The target is the Cupin type-2 domain-containing protein from Enterobacterales.

Target sequence: MSQMTALRKVKNLKQEFDLIKEVWSPKVITQTNEYKIIILLADGDFIWHTHKDEDKVFMVIEGELRIDFKDDHVIIKQGEFFVVPKGEESKPSSKELTKLLLIEPIVTNSGQ

Starting binder sequence: MSAEERERVLARRLQKELWREVKRAARRYRLPIDEREVKEDISHASSQVALALTNLVRDLLRNVGDVERGERGLRKIYNMIRAIRTL

This is the structural model for those sequences.
């Protein structure tokens, strides 16, 4: 319970997703101490790629995401999450419009 | 030549090819792009990523003549380029 006169603002994921108009267009919706929370819309195939420096958390808010790896795959359903380990080549895809939330470390550079 | 050196050389060549195709497609489909931003994003692509994205652009150019459909398709690819380091 707030002891101040100001209202505490809560982020609403549905409202934040409604602001996204294009697929594969990431939007940082908040930044914590050492992590940022990103949302995006997935539809169709992304590309094979690798992140060598950071693990990525993939959470499905709505829809279903497939992530292919070299020798296997995972299916992430609504309400589920999966961590893609750093250094592992993967290809995300979905058969229909899918709302994703990602958690990743803050990437440090001169413009922090 | 080491595997890392071979990858750097190949990646640079394929990044240049991707840039040429993106620029060609942006002109054909009338999508304004920030050339410095796009080139910077492309510069982070591995050889595999650059090749995959080049093939997507080429497929778009081959299969889509309509300017408005081409613009939407290219915008999707452009978003993918910008998202390489996020996804």
């Amino acid at each position: 319970m707030s002891q101040m006169t100001a209202l505490r603002k809560v982020k609403n994921l549905k409202q934040e997703f409604d602001l996204i108009k294009e697929v594969w267009s990431p939007k940082v919706i908040t930044q914590t101490n050492e992590y940022k929370i990103i949302i995006l819309l997935a539809d169709g195939d992304f590309i094979w790629h690798t992140h060598k420096d950071e693990d990525k958390v993939f959470m499905v808010i709505e829809g279903e995401l497939r992530i292919d790896f070299k020798d296997d795959h995972v299916i992430i359903k609504q309400g589920e999450f999966f961590v893609v380990p750093k250094g592992e080549e993967s290809k995300p895809s979905s058969k229909e419009l899918t709302k994703l939330l990602l958690i990743e470390p803050i990437v440090t550079n001169s413009g922090q | 030549m080491s595997a890392e050196e071979r990858e750097r050389v190949l990646a640079r060549r394929l990044q240049k090819e991707l840039w040429r195709e993106v620029k060609r497609a942006a002109r054909r489909y009338r999508l304004p792009i920030d050339e410095r931003e796009v080139k910077e994003d492309i510069s982070h692509a591995s050889s595999q990523v650059a090749l995959a994205l080049t093939n997507l652009v080429r497929d778009l150019l081959r299969n889509v003549g309509d300017v408005e459909r081409g613009e939407r398709g290219l915008r999707k690819i452009y978003n993918m380029i910008r998202a390489i380091r996020t996804l």

Every structure and effect described here is computed, and none is measured.

## Mutant 1: K76Y

The change K76Y, in helix 4 of the binder, is predicted to be harmful. The lysine lies against target V23 and W24 and donates a hydrogen bond to the backbone of target D43. The tyrosine cannot be placed reliably, so its contacts are unknown, but a rigid ring may be a poor substitute for a slender, flexible chain. The starting design remains the running best.

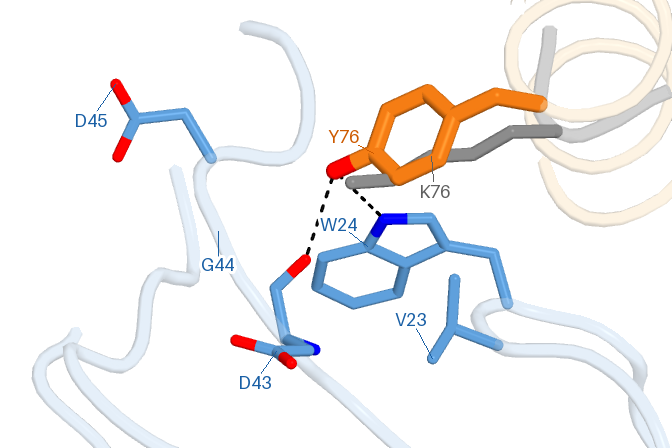
K76Y near target V23, W24 and D43, with the old side chain in gray, the new one in orange and target residues in blue. Throughout, dashed lines are the polar contacts of just the one model drawn; some don't hold up in repeat predictions, and the text doesn't count them.

## Mutant 2: T86Y

With T86Y, at the end of helix 4, the design is predicted to bind more tightly. Threonine touches target P26 and I38, and its backbone hydrogen-bonds to target K56. Tyrosine keeps all of this and also reaches target V28 and E104. Nearby, binder N79 and R82 gain contacts with target S25, and R82 with target P26. The ring probably covers surface that threonine is too short to reach. T86Y is carried forward.

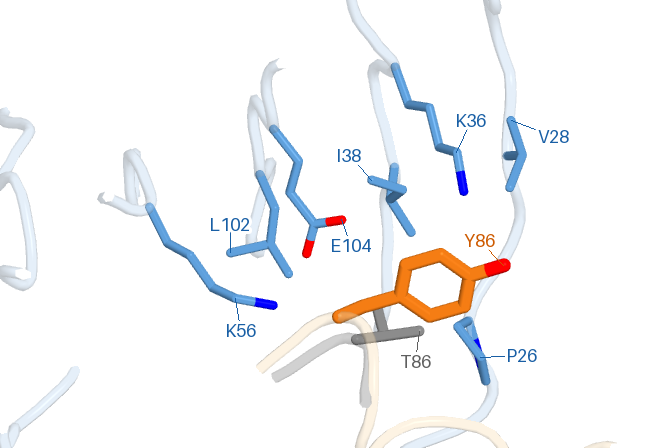
T86Y among target P26, V28, I38, K56 and E104.

## Mutant 3: R75V

Making R75V in helix 4 of the running best is predicted to weaken binding. Arginine rests against target E22 and forms a salt bridge with it, whereas valine only grazes the glutamate. The likely cost is the lost charge pair, since a short hydrocarbon side chain has little to offer a carboxylate.

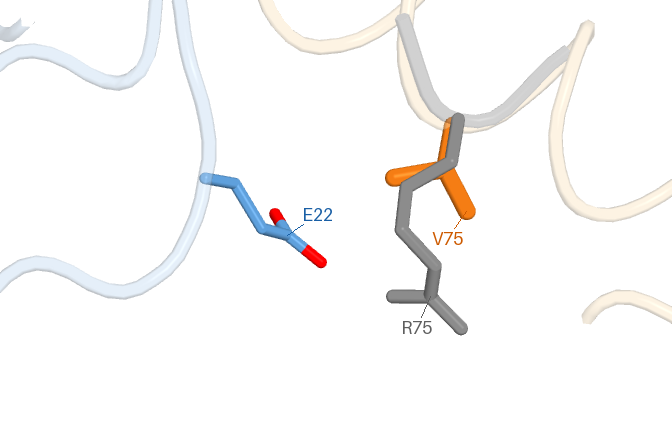
R75V beside target E22.

## Mutant 4: L87F

L87F alters the binder's last residue and is predicted to be very harmful. Leucine nestles among target W24, L40, F46, F58 and L102. Phenylalanine exchanges the L102 contact for target H49 and P92 and adds a backbone hydrogen bond to target H51, while binder N79 loses its bond to the backbone of target V23. Extra contacts need not mean a better fit: the ring may be the wrong shape for this hydrophobic pocket.

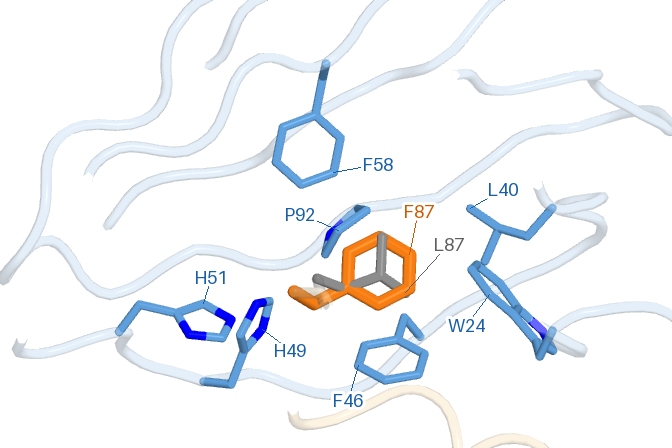
L87F among target W24, L40, F46, H49, F58 and P92.

## Mutant 5: L87Y

The L87Y mutant is predicted to bind much more weakly than the running best. No dependable placement emerges to compare with the leucine's contacts. Taken with the phenylalanine result, this suggests that the pocket accommodates aromatic rings poorly, even though several of its own residues are aromatic.

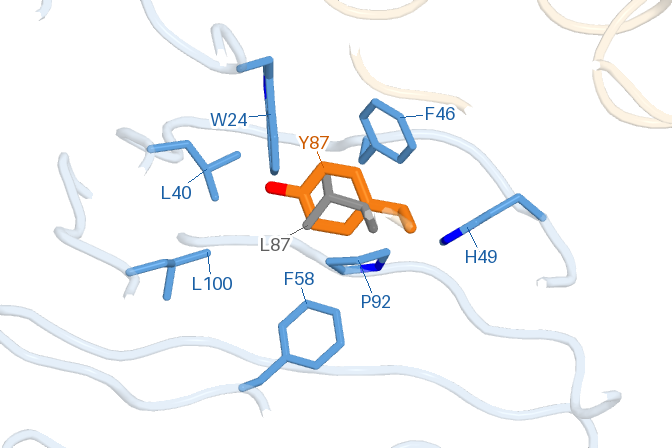
L87Y with target W24, L40, F46, F58 and L100.

## Mutant 6: R75N

R75N is predicted to be a harmful change. Asparagine hydrogen-bonds to target E22 but lacks the arginine's packing and salt bridge, and binder R82 loses touch with target P26. Since neither valine nor asparagine matches arginine, the position appears to need length, positive charge or both. A neutral hydrogen bond seems insufficient.

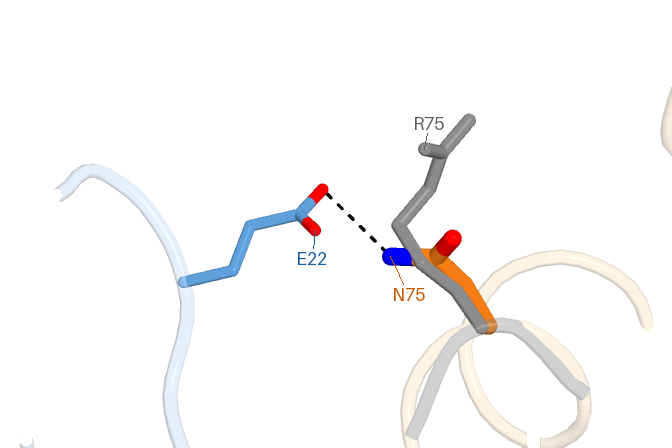
R75N next to target E22.

## Mutant 7: A83L

Weaker binding follows A83L, in helix 4, in the prediction. Alanine sits against target P26 and F46, and leucine extends to target W24 and L40 as well. Binder L87 loses exactly those two contacts, and the backbone of binder R85 loses its hydrogen bond to target K56. The larger side chain apparently competes with L87 for space, at a cost that new contacts from binder Q48 to target H49 and T50 do not repay.

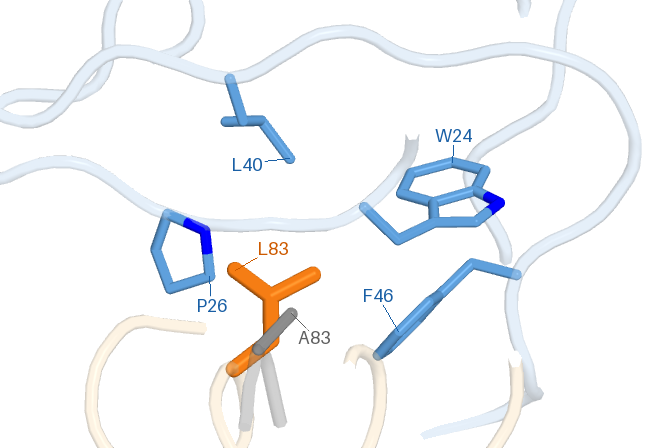
A83L among target W24, P26, L40 and F46.

## Mutant 8: I84A

I84A shortens the next residue in helix 4 and is predicted to be helpful. Both side chains touch target F46, although the alanine lacks the isoleucine's backbone hydrogen bond to target H51. The gains appear in helix 3, where binder Q48 meets target H49 and binder A52 meets target I47. Removing bulk may let that helix settle closer to the target. I84A joins T86Y in the running best.

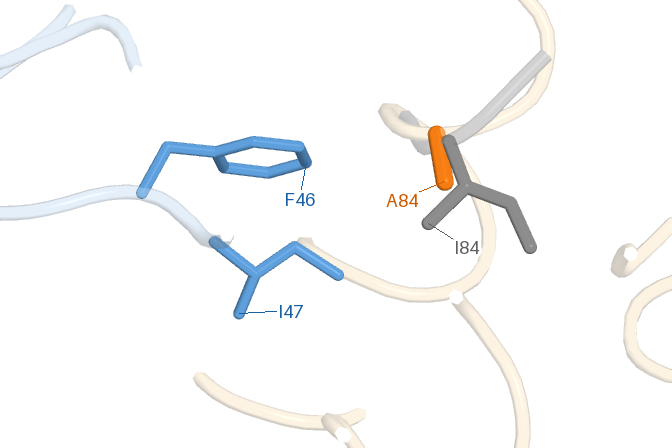
I84A beside target F46 and I47.

## Mutant 9: Y86L

With Y86L, the design is predicted to bind more weakly. Leucine preserves the contacts with target P26 and I38 and the backbone hydrogen bond to target K56, but it misses target V28, as threonine does. Binder R82 and A84 also part from target P26 and F46, respectively. Hydrophobicity alone seems not to replace the reach and flat face of a ring.

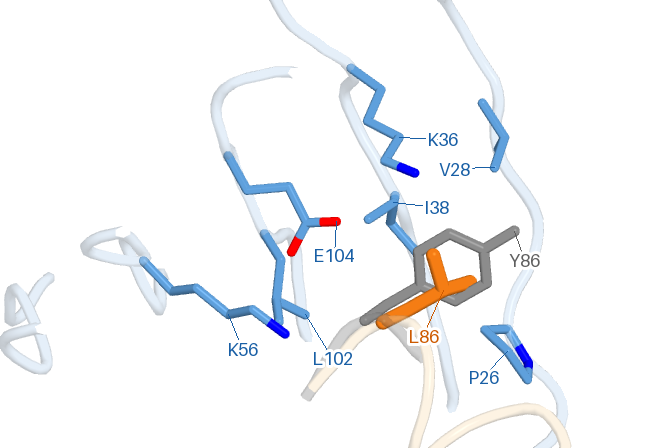
Y86L with target P26, V28, I38 and K56.

## Mutant 10: Y78I

The change Y78I, in helix 4, is predicted to tighten binding. Neither residue makes a lasting contact with the target, and the one difference elsewhere is a lost hydrogen bond from binder R82 to target S25. The contacts therefore do not explain the gain. The running best now carries Y78I+I84A+T86Y.

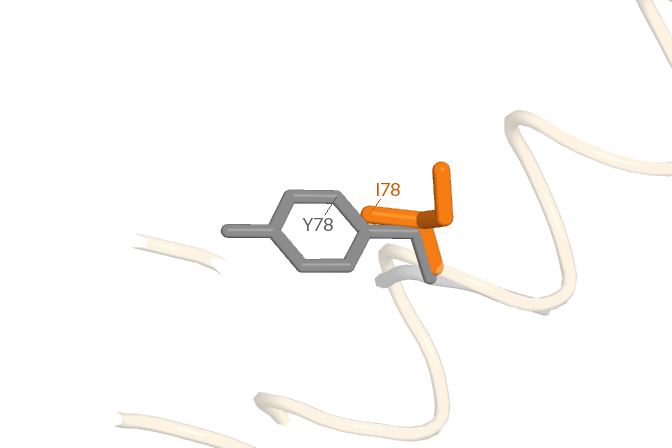
Y78I, with no target residue close enough to be drawn.

## Mutant 11: L87Q

L87Q is predicted to do substantial harm. Glutamine retains the backbone hydrogen bonds to target H49 and H51 and still touches target W24, F46 and F58, but it leaves target L40 and L102 and leans on H49 instead. Binder A83 also loses target W24. Burying an amide among nonpolar groups is probably costly. Together, the three substitutions suggest that the pocket selects for both aliphatic shape and hydrophobicity.

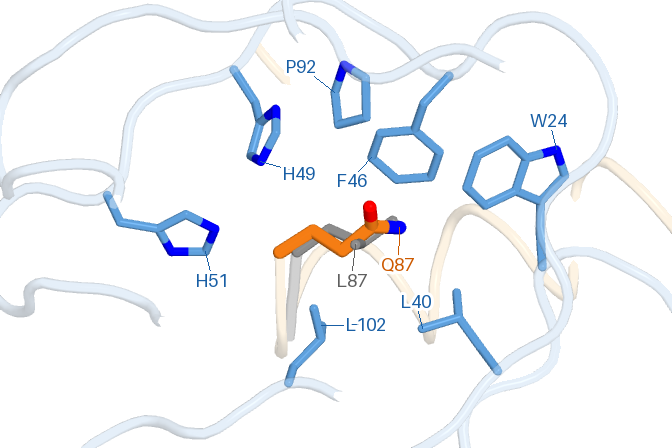
L87Q among target W24, L40, F46, H49, H51 and L102.

## Mutant 12: S46N

S46N, in a binder loop, is predicted to be harmless, with no clear gain. Serine has no persistent partner on the target, while asparagine reaches the backbone of target T50 with a hydrogen bond. Such a bond may simply replace one with water, yielding little net benefit. The running best keeps serine.

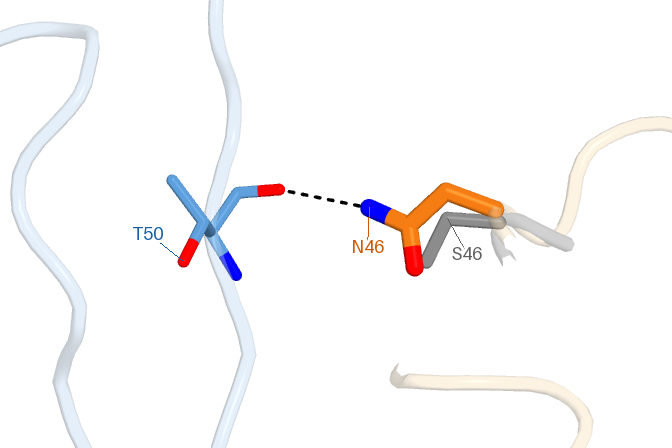
S46N near target T50.

## Mutant 13: Y86F

Y86F leaves predicted binding about the same. Without the hydroxyl, the ring still covers target P26, V28 and I38, and the backbone still bonds to target K56. Only a contact that tyrosine makes with target K36 in the running best disappears. Set beside threonine and leucine, this points to the aromatic ring as the useful feature. Tyrosine is retained.

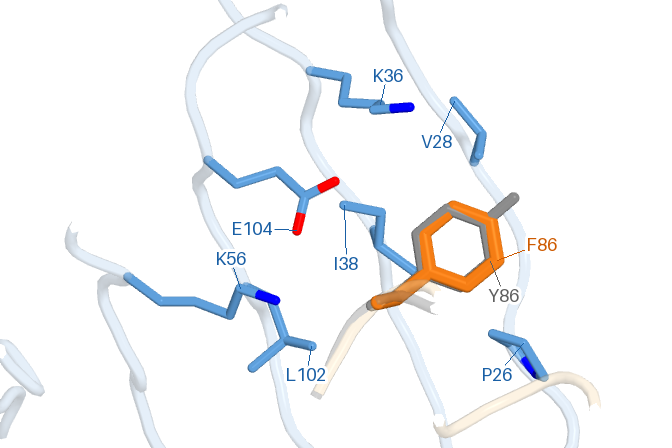
Y86F with target P26, V28, K36, I38 and K56.

## Mutant 14: L53I

In helix 3, L53I is predicted to be neutral. Leucine and isoleucine both rest on target I47, and they share the same size and nonpolar character. This contact seems indifferent to where the side chain branches. The change is not carried forward.

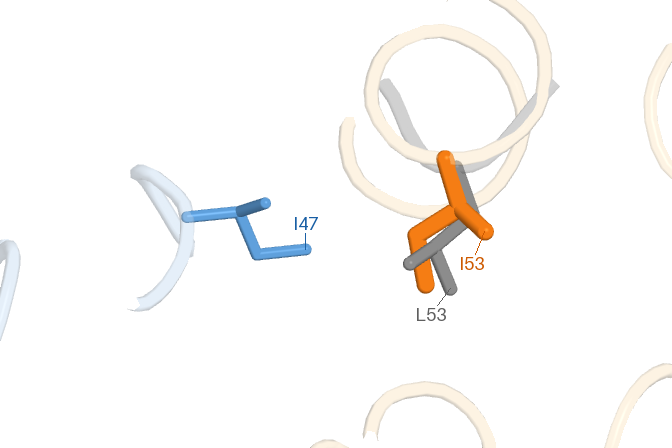
L53I beside target I47.

## Mutant 15: N79Y

N79Y, in helix 4, is predicted to be harmful. Asparagine hydrogen-bonds to target E22 and the backbone of target V23 while lying against target W24 and S25. Tyrosine touches E22, W24 and S25 but makes neither bond, and binder R75 loses its packing against E22. The compact amide appears to suit a polar site where a bulky ring cannot line up with the same partners.

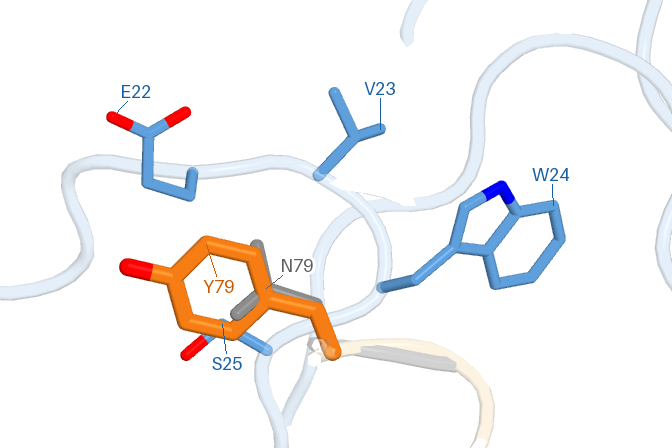
N79Y along target E22, V23, W24 and S25.

## Mutant 16: R82V

The R82V mutant, altered one turn farther along helix 4, is predicted to bind more weakly. Both residues contact target P26, and binder A84 even gains a backbone hydrogen bond to target H51, so the contacts leave the loss unexplained. Valine's lower helix propensity or the removal of a positive charge could contribute.

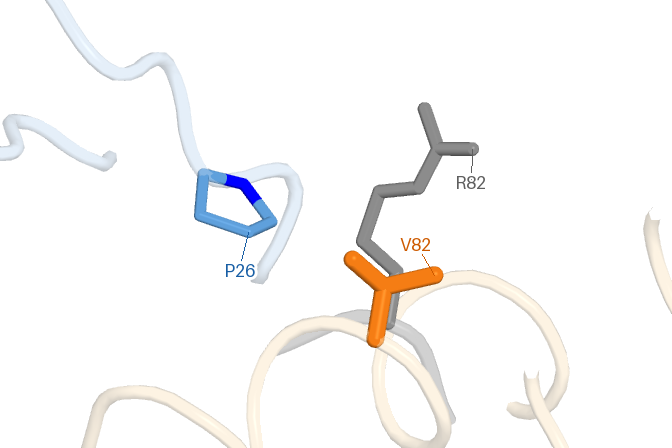
R82V next to target P26.

## Mutant 17: Q48F

For Q48F, in helix 3, the predicted effect is harmful. Glutamine lies against target H49 and hydrogen-bonds to target E89 and to both the side chain and backbone of target T50. Phenylalanine touches target W48, H49 and E89 but forms none of these bonds. Target I47 also loses binder V49 and gains binder L56. The added nonpolar contact probably fails to compensate for the lost polar network.

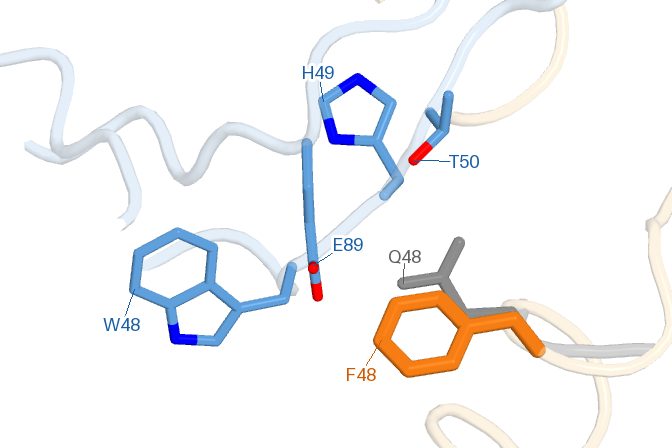
Q48F among target W48, H49, T50 and E89.

## What the target wants from a binder

The best design of the series is mutant 10, Y78I+I84A+T86Y, which is predicted to bind much more tightly than the starting design and has a confidently modelled interface.

Final binder sequence: MSAEERERVLARRLQKELWREVKRAARRYRLPIDEREVKEDISHASSQVALALTNLVRDLLRNVGDVERGERGLRKIINMIRAARYL

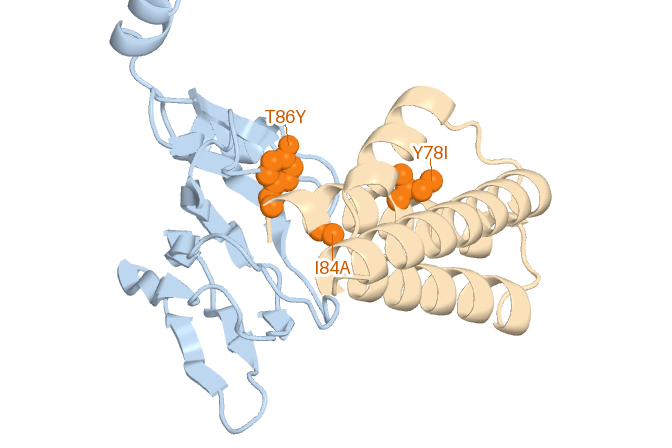
The whole final complex, with the target in pale blue, the binder in pale orange and the side chains that differ from the start as orange spheres.

The predictions favor a hydrophobic anchor at the binder's C terminus. Position 87 is the most sensitive of those tested and prefers leucine, which occupies the pocket formed by target W24, L40, F46, F58 and L102 while its backbone bonds to target H49 and H51. Position 86 does best with tyrosine or phenylalanine across target P26, V28 and I38. Alanine is favored at binder positions 83 and 84, where it seems to leave room for other residues to fit.

Around this anchor, the favored binder residues are polar and specifically paired: R75 with target E22, N79 with target E22 and the V23 backbone, and Q48 with target T50 and E89. Binder K76 and R82 are also worth keeping. Either leucine or isoleucine serves at position 53 against target I47, and isoleucine is preferred to tyrosine at 78 for reasons the contacts do not reveal.

Above all, the predictions argue against an aromatic ring or a polar amide at position 87. They also disfavor extra bulk at 83, shorter uncharged residues at 75 and 82, and aromatic rings in place of the polar side chains at 48, 76 and 79.